# Designing a minibinder against a DUF2199 protein

The target is a DUF2199 domain-containing protein from Hymenobacteraceae, possibly a single domain of it. Its site is built largely from strands and loops, with aromatic side chains among polar and charged ones.

Target sequence: MCFGADFPDFYFSVPPAERTKRVELTRDLCVVDEEHFFIRARIEIPVHDSFEPLCWNVWTSLSETNFIRANEVWNEPDRVNEPPYFGWLQTVIPGYADTLNIRTLVHTQPVGTIPRVEVIEANHPLTLDQQHGISMDRVIELVTPLLH

Starting 94-residue minibinder: MRRRRRRIMKILEIKKGENEVKAKVEFDSGEVKDLTFDLNIPSPPGKEKYTKEEKYANLQDAYASLRAQGIKEYTHDDGDELAKQVAEELKKQE

The two are predicted to dock like this:
């Protein structure tokens, strides 16, 4: 089960009329003002007594250097050996407060799979839930409001 | 949450470059590594850009640098502590 954001939150700071000029956007990558760099990725939260995690498609920022590197290796089978990249979370996750600009590590996955996000913001509920897992009852609580 | 006790990391040498900091670090195991900390860490989107001093105090990629160098037994807290030590040592060189 996976929910998603189609844009990094910073994208919405750009007025719609200006986006064609200021934003370069693909399914997986976004650049704003040639200065802000973002990648689409996935947070997985373990679910107790389930083989399947709760998933969120999210966006994180990257440094220009790491963004360029991610593009350089985009189709290289050896990209699984990339070190993790630091990034700021750019997705509001319903059911969690204050998720914008929390600290993450972005882990490159095999070609054809978007990166996995490790949340590393100390003491944040999302960090703790990713580390410890959540109950199925908590999953239902989180996702029921989203089904409309 | 890691139950491992926090490891002592010592900075043996440090050199400030234009867009990076290089440090020779000794871990409590006795292992010595040359690390490079990238100062081009992005500021949080929508926030004021970090000053150079703030970048030193917020080397948020220190943990990523440890992971990139194959040093996996250390925690996020160890990376934060190393970043603080780097920032403190750089202030002494002013």
């Amino acid at each position: 089960m996976c929910f998603g954001a189609d844009f990094p939150d910073f994208y919405f700071s750009v007025p719609p009329a200006e986006r064609t000029k200021r934003v370069e956007l693909t399914r997986d990558l976004c650049v704003v003002d040639e200065e802000h760099f973002f990648i689409r990725a996935r947070i997985e939260i373990p679910v107790h007594d389930s083989f399947e995690p709760l998933c969120w498609n999210v966006w994180t920022s990257l440094s220009e250097t790491n963004f360029i590197r991610a593009n350089e290796v985009w189709n290289e089978p050896d990209r699984v050996n990339e070190p993790p990249y630091f990034g700021w979370l750019q997705t509001v996750i319903p059911g969690y407060a204050d998720t914008l600009n929390i600290r993450t590590l972005v882990h490159t996955q095999p070609v054809g799979t978007i990166p996995r996000v490790e949340v590393i913001e100390a003491n944040h509920p999302l960090t703790l839930d990713q580390q410890h897992g959540i109950s199925m009852d908590r999953v239902i609580e989180l996702v029921t409001p989203l089904l409309h | 949450m890691r139950r491992r006790r926090r490891r002592i990391m010592k900075i043996l040498e440090i050199k400030k470059g234009e867009n990076e900091v290089k440090a020779k670090v000794e871990f409590d195991s006795g292992e010595v590594k040359d690390l490079t900390f990238d100062l081009n860490i992005p500021s949080p989107p929508g926030k004021e850009k970090y000053t150079k001093e703030e970048k030193y105090a917020n080397l948020q990629d220190a943990y990523a640098s440890l992971r990139a160098q194959g040093i996996k037994e250390y925690t996020h807290d160890d990376g934060d502590e190393l970043a603080k030590q780097v920032a403190e040592e750089l202030k002494k060189q002013e």

Initially, a binder loop spanning Ile41 to Pro45 lies against the target's Phe86, Trp88 and their neighbours, while binder Arg67, on the first helix, pairs with target Glu118. Every structure and binding effect here is computed, not measured. Each design modifies the parent sequence, the best one so far.

## p.Ser43Tyr + p.Gln60Phe + p.Ile71Glu

Problem: In the binder's loops, Ser43 grazes target Trp88, Gln60 grazes target Arg103, and Ile71 has no lasting contact. What do two aromatics and an acid do?

Solution: The design is about as likely to bind, by the model, and the parent sequence stays. Tyr43 still only grazes Trp88, while Phe60 and Glu71 find no partner.

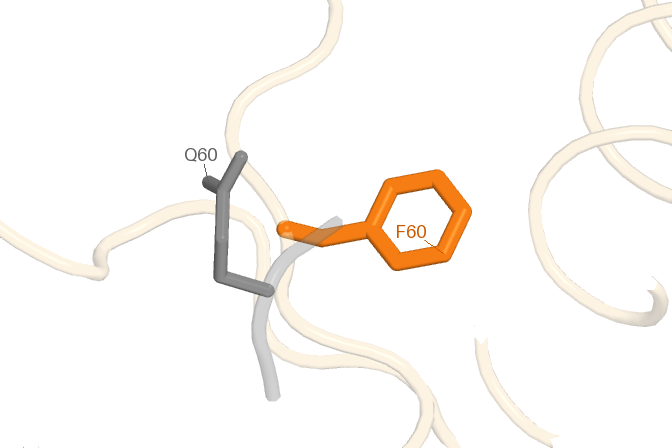
p.Gln60Phe, with the old side chain overlaid in gray and the new in orange; target residues, blue elsewhere, are too distant to appear. These views use one predicted model apiece and draw its polar contacts as dashes; the text follows the consensus of the predictions, so the two can differ.

## p.Asp38Lys + p.Gln60His + p.Asp61Glu + p.Ala64Asn

Problem: Binder Asp61 rests on target Phe86, Gln60 and Ala64 brush target Arg103 and Leu105, and strand residue Asp38 is unengaged. How does replacing all four fare?

Solution: This is a far poorer predicted binder, with no reliable placement. Larger polar groups may fit badly beside Phe86 and Leu105, though no substitution is tested alone.

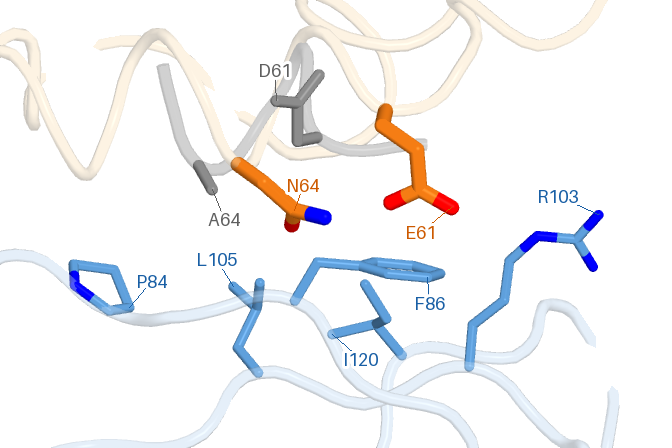
p.Asp61Glu + p.Ala64Asn, overlaid on the parent pose near target Phe86, Arg103 and Leu105.

## p.Asp38Tyr + p.Ile41Thr + p.Arg67Ser + p.Ala68Ser

Problem: Binder Ile41 contacts target Phe86, Arg67 forms its salt bridge, Ala68 skims target Pro83, and Asp38 has no partner. What if each carries a hydroxyl?

Solution: Binding is far less likely, by the model, and no dependable complex emerges. Threonine offers less hydrophobic surface and serine cannot form a salt bridge; either could matter.

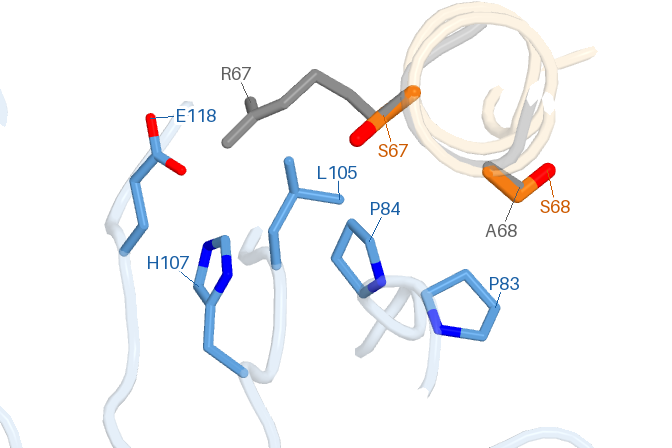
p.Arg67Ser + p.Ala68Ser, overlaid on the parent pose near target Pro83, Leu105 and Glu118.

## p.Asn40Glu + p.Pro44Thr + p.Ala68Leu

Problem: Binder Pro44 sits against target Trp88 and Asn101, while Asn40 and Ala68 just reach target Ser63 and Pro83. What follows from replacing the proline and lengthening the others?

Solution: The result is a poorer predicted binder, despite new contacts. Glu40 meets target Ser63 and hydrogen-bonds to Thr65, Thr44 meets target Ser61 and Trp88, and Leu68 covers target Pro84, Tyr85 and Leu105. However, binder Ile41 loses Phe86, and binder Pro45 loses target Phe38 and Ser61, suggesting that the loop is less well seated.

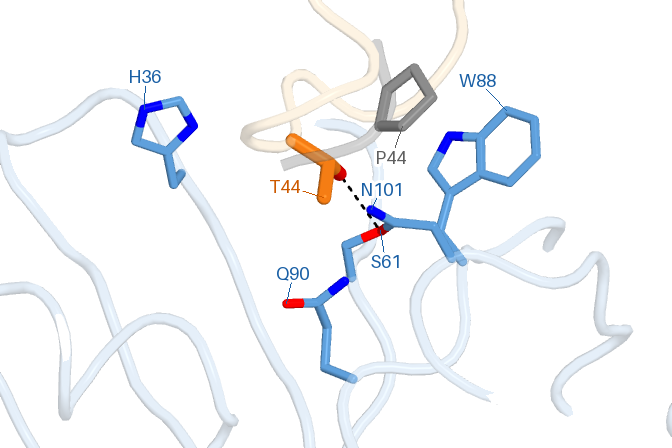
p.Pro44Thr with target Ser61, Trp88 and Asn101.

## p.Ser43Leu + p.Lys47Tyr + p.Tyr50Ser + p.His76Phe

Problem: Binder Tyr50 leans on target Trp88, while Ser43, Lys47 and His76 lightly touch target Trp88, Asn101 and Ile120, respectively. What does redistributing the bulky groups do?

Solution: By the model, this design is much less likely to bind, and its position is uncertain. Losing the Tyr50 ring may contribute in this parent sequence, but so may the other substitutions.

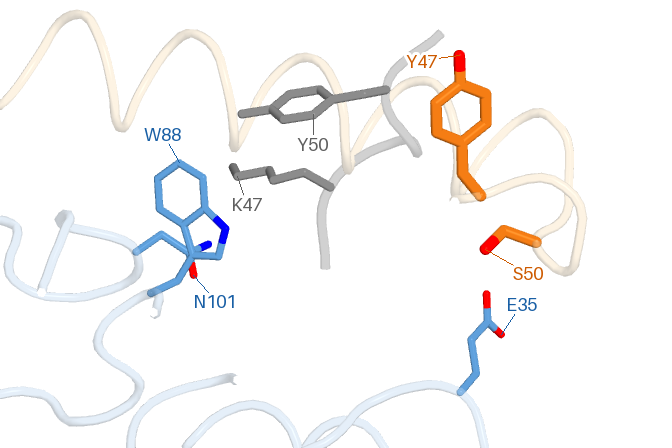
p.Lys47Tyr + p.Tyr50Ser, overlaid on the parent pose near target Glu35, Trp88 and Asn101.

## p.Gln60Phe + p.Ile71Glu + p.His76Lys

Problem: Binder Gln60 grazes target Arg103, Ile71 is unengaged, and His76, on the second helix, skims target Ile120. How do two familiar substitutions fare alongside a lysine?

Solution: They give a better predicted binder, and all three enter the parent sequence. Phe60 brushes target Trp88, and Lys76 approaches the similarly charged Arg103, hardly an obvious benefit. The gain may be indirect, since binder Asp61 now contacts Arg103 and binder Arg67 contacts Ile120. Comparison with the first design points toward Lys76, although that design also carries Tyr43.

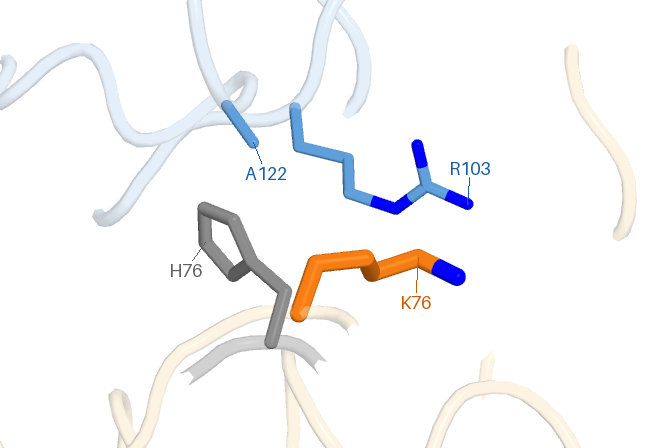
p.His76Lys near target Arg103 and Ala122, with the old binder overlaid on the new pose.

## p.Arg67Pro + p.Ala68Val + p.Glu89Ile

Problem: Binder Arg67 engages target Glu118 and Ile120, Ala68 brushes target Pro84 and Leu105, and Glu89 has no partner. What happens when these helical positions take new nonpolar residues?

Solution: The design is a much poorer predicted binder, without a trustworthy pose. Proline removes the charge and a backbone hydrogen-bond donor, plausibly disrupting both salt bridge and helix.

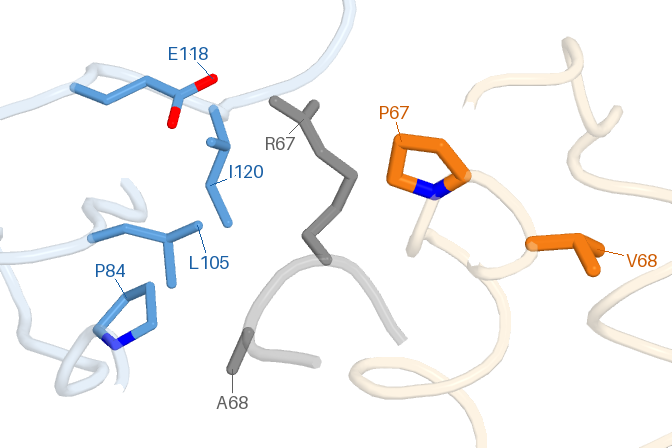
p.Arg67Pro + p.Ala68Val, overlaid on the parent pose near target Leu105, Glu118 and Ile120.

## p.Tyr50Lys + p.Ala62Pro + p.Lys76Gln + p.Gln85Leu

Problem: Binder Lys76 lies near target Arg103, while Tyr50, Ala62 and Gln85 make no lasting contact in this parent sequence. How does the combination fare?

Solution: It is more likely to bind, by the model, and all four substitutions carry forward. Gln76 hydrogen-bonds to target Glu121 and the backbone of Ala122, against which it also rests. Binder Tyr63 replaces Asp61 against Arg103, and binder Lys49 loses its salt bridge to target Glu35. Trading repulsion for hydrogen bonds may help, but that effect is not isolated.

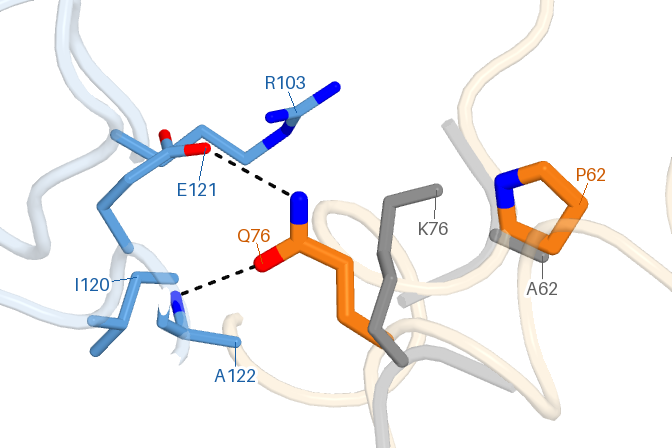
p.Lys76Gln + p.Ala62Pro with target Arg103, Glu121 and Ala122.

## p.Arg3Phe + p.Pro42Asn + p.Arg67Ser

Problem: Binder Pro42 touches target Ser63 and makes a backbone hydrogen bond to Trp88. Binder Arg67 holds target Glu118 and Ile120, while Arg3 is unengaged. What does changing them do?

Solution: A far poorer predicted binder results, with no settled orientation. Asparagine may loosen the loop, and serine is probably too short to replace arginine's contacts.

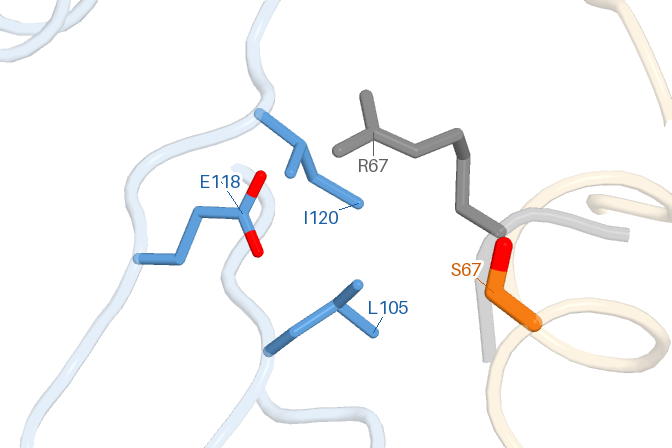
p.Arg67Ser with target Leu105, Glu118 and Ile120.

## p.Asn40Asp + p.Ile41Val + p.Pro45Lys + p.Arg67Lys

Problem: Binder Pro45 nestles among target Phe10, Phe38, Ser61, Trp88 and Gln90. Binder Asn40 grazes target Ser63, Ile41 meets target Phe86, and Arg67 retains both partners. What do three conservative substitutions and a lysine at 45 yield?

Solution: The design is far less likely to bind, by the model, and cannot be placed reliably. Burying a charge in the aromatic pocket is a likely cost, though conservative changes can also matter.

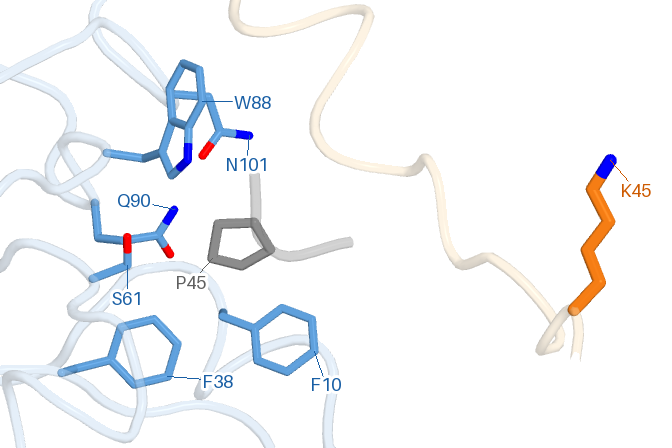
p.Pro45Lys, overlaid on the parent pose near target Phe10, Phe38 and Trp88.

## p.Pro42Lys + p.Pro44Glu

Problem: Binder Pro42 engages target Ser63 and Trp88, and Pro44 lies on target Trp88 and Asn101. What if both become charged?

Solution: This is a much poorer predicted binder, lacking a convincing pose. Only the prolines change, so at least one substitution is costly, probably because their rings stiffen the loop and fit it against Trp88.

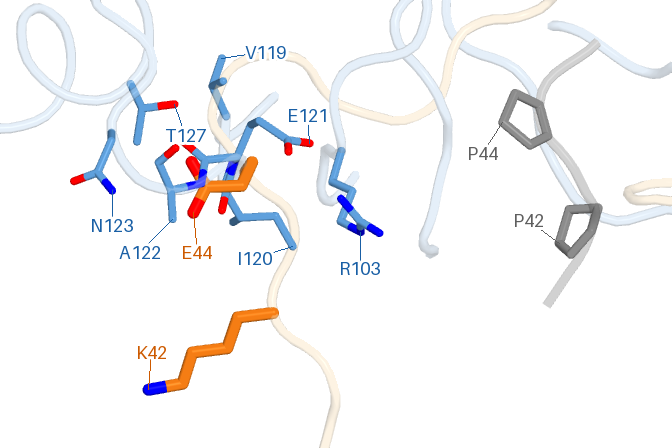
p.Pro42Lys + p.Pro44Glu, overlaid on the parent pose, with target Arg103, Ile120 and Glu121 among the residues drawn.

## p.Glu48Ser + p.Ala64His

Problem: Binder loop residue Glu48 skims target His36, and helical Ala64 sits against target Phe86. What comes of shrinking one and enlarging the other?

Solution: By the model, binding becomes far less likely. His64 keeps Phe86 and adds target Leu105, but binder Tyr63 loses its contacts with target Arg103 and Ile120, including a hydrogen bond to the latter's backbone. The larger ring may displace its neighbour.

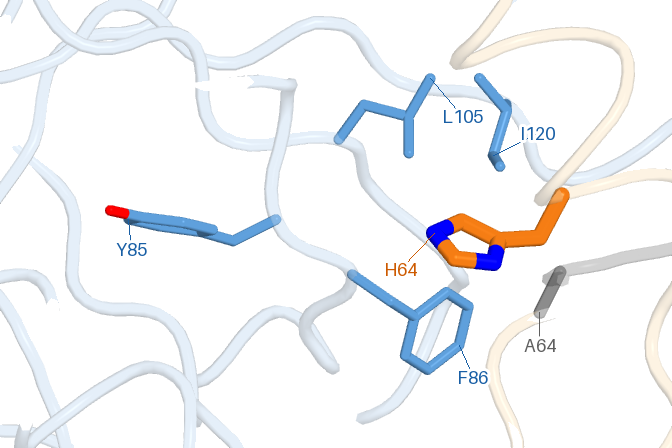
p.Ala64His with target Phe86, Leu105 and Ile120.

## p.Ile41Met + p.Pro42Phe + p.Pro45Gln + p.Arg67Lys

Problem: Binder Ile41 and Pro42 touch target Phe86 and Ser63, Pro45 fills the aromatic pocket, and Arg67 pairs with target Glu118. How do larger loop residues and a different base fare?

Solution: They make a far poorer predicted binder, whose placement is unresolved. Losing two prolines may distort the loop, and lysine may not reproduce arginine's geometry.

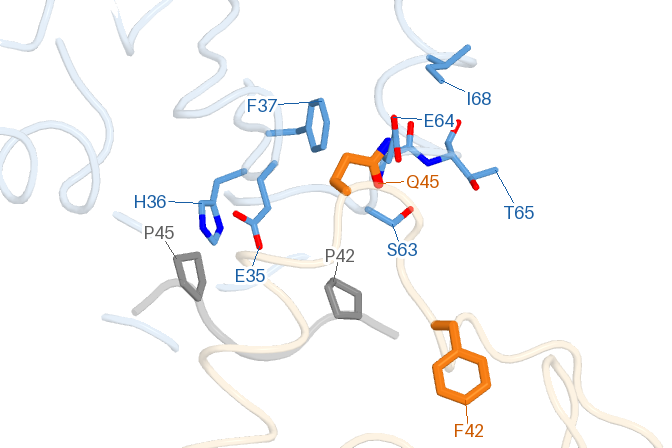
p.Pro42Phe + p.Pro45Gln, overlaid on the parent pose near target Glu35, His36 and Ser63.

## p.Ser43Tyr + p.Gln76Lys

Problem: Binder Ser43 grazes target Trp88, and Gln76 hydrogen-bonds to target Glu121 and Ala122. What happens when tyrosine and lysine return?

Solution: The design is a better predicted binder and becomes the parent sequence. Tyr43 still only grazes Trp88, while Lys76 touches Ala122, loses the hydrogen bonds and approaches target Arg103. These contacts do not explain the gain. It may come from new hydrogen bonds elsewhere, joining binder Glu48 and Tyr56 to target His36 and Glu35, respectively.

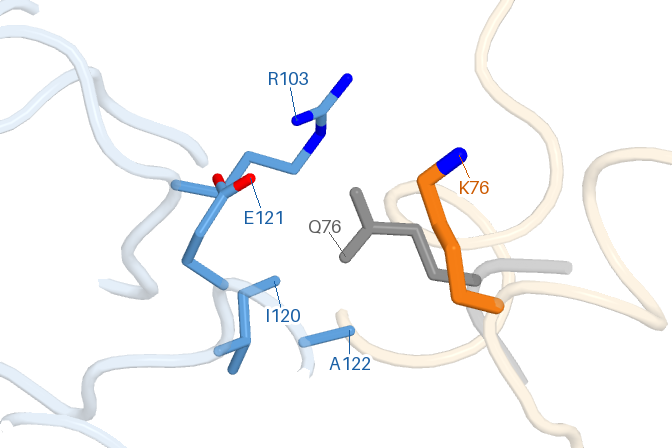
p.Gln76Lys with target Arg103, Glu121 and Ala122.

## p.Ile41Arg + p.Tyr43Ala + p.Glu48Gln

Problem: Binder Ile41 rests on target Phe86, Tyr43 brushes target Trp88, and Glu48 hydrogen-bonds to target His36. What do these loop substitutions bring?

Solution: The design is much less likely to bind, by the model. Arg41 still meets Phe86 and Ala43 still brushes Trp88, but Gln48 releases His36. Binder Tyr56 and Leu59 also lose target Glu35 and Trp88, suggesting a wider loosening.

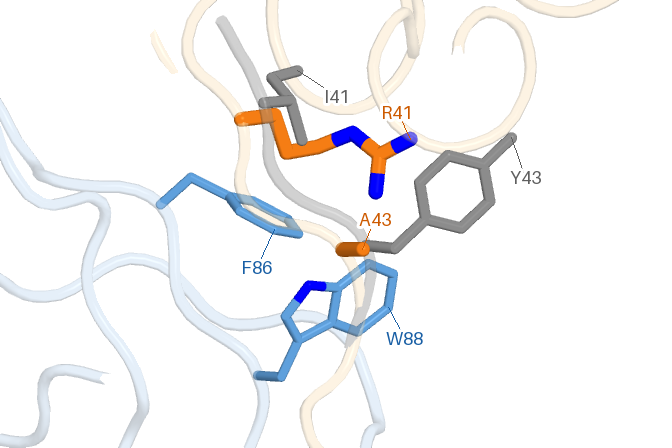
p.Ile41Arg + p.Tyr43Ala with target Phe86 and Trp88.

## What this target asks of a binder

The best design carries p.Ser43Tyr + p.Tyr50Lys + p.Gln60Phe + p.Ala62Pro + p.Ile71Glu + p.His76Lys + p.Gln85Leu. It is a far better predicted binder than the start, with a confidently modelled interface.

Final sequence: MRRRRRRIMKILEIKKGENEVKAKVEFDSGEVKDLTFDLNIPYPPGKEKKTKEEKYANLFDPYASLRAQGEKEYTKDDGDELAKLVAEELKKQE

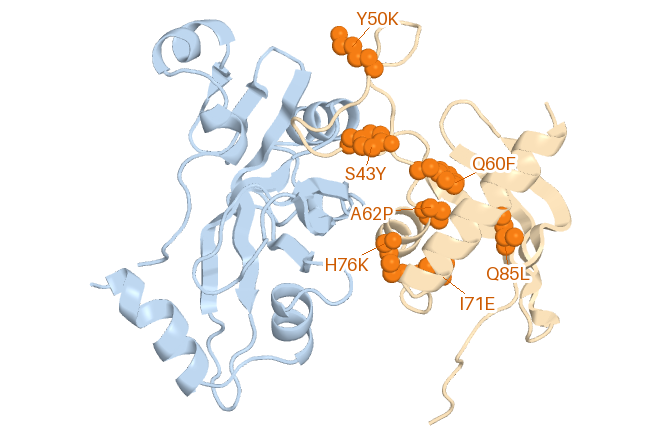
The final complex, with the target pale blue, the binder pale orange and substituted side chains as orange spheres.

The predictions favor a proline-rich, nonpolar binder loop on the target's aromatics: Ile41 on Phe86, Pro42 and Pro44 at Trp88, and Pro45 among Phe10, Phe38 and Trp88. Binder Leu59 and a small Ala64 add packing against Trp88 and Phe86, respectively.

Around this core they favor polar partners. Binder Arg67 and Asp61 form salt bridges with target Glu118 and Arg103, while binder Glu48, Tyr56 and Tyr63 hydrogen-bond to target His36, Glu35 and the Ile120 backbone. Binder position 76 accommodates lysine or glutamine.

The predictions disfavor designs that replace Ile41, Arg67 or the prolines at 42, 44 and 45, or that enlarge Ala64, although each warning rests on combined substitutions. New contacts appear not to compensate for unsettling the existing ones.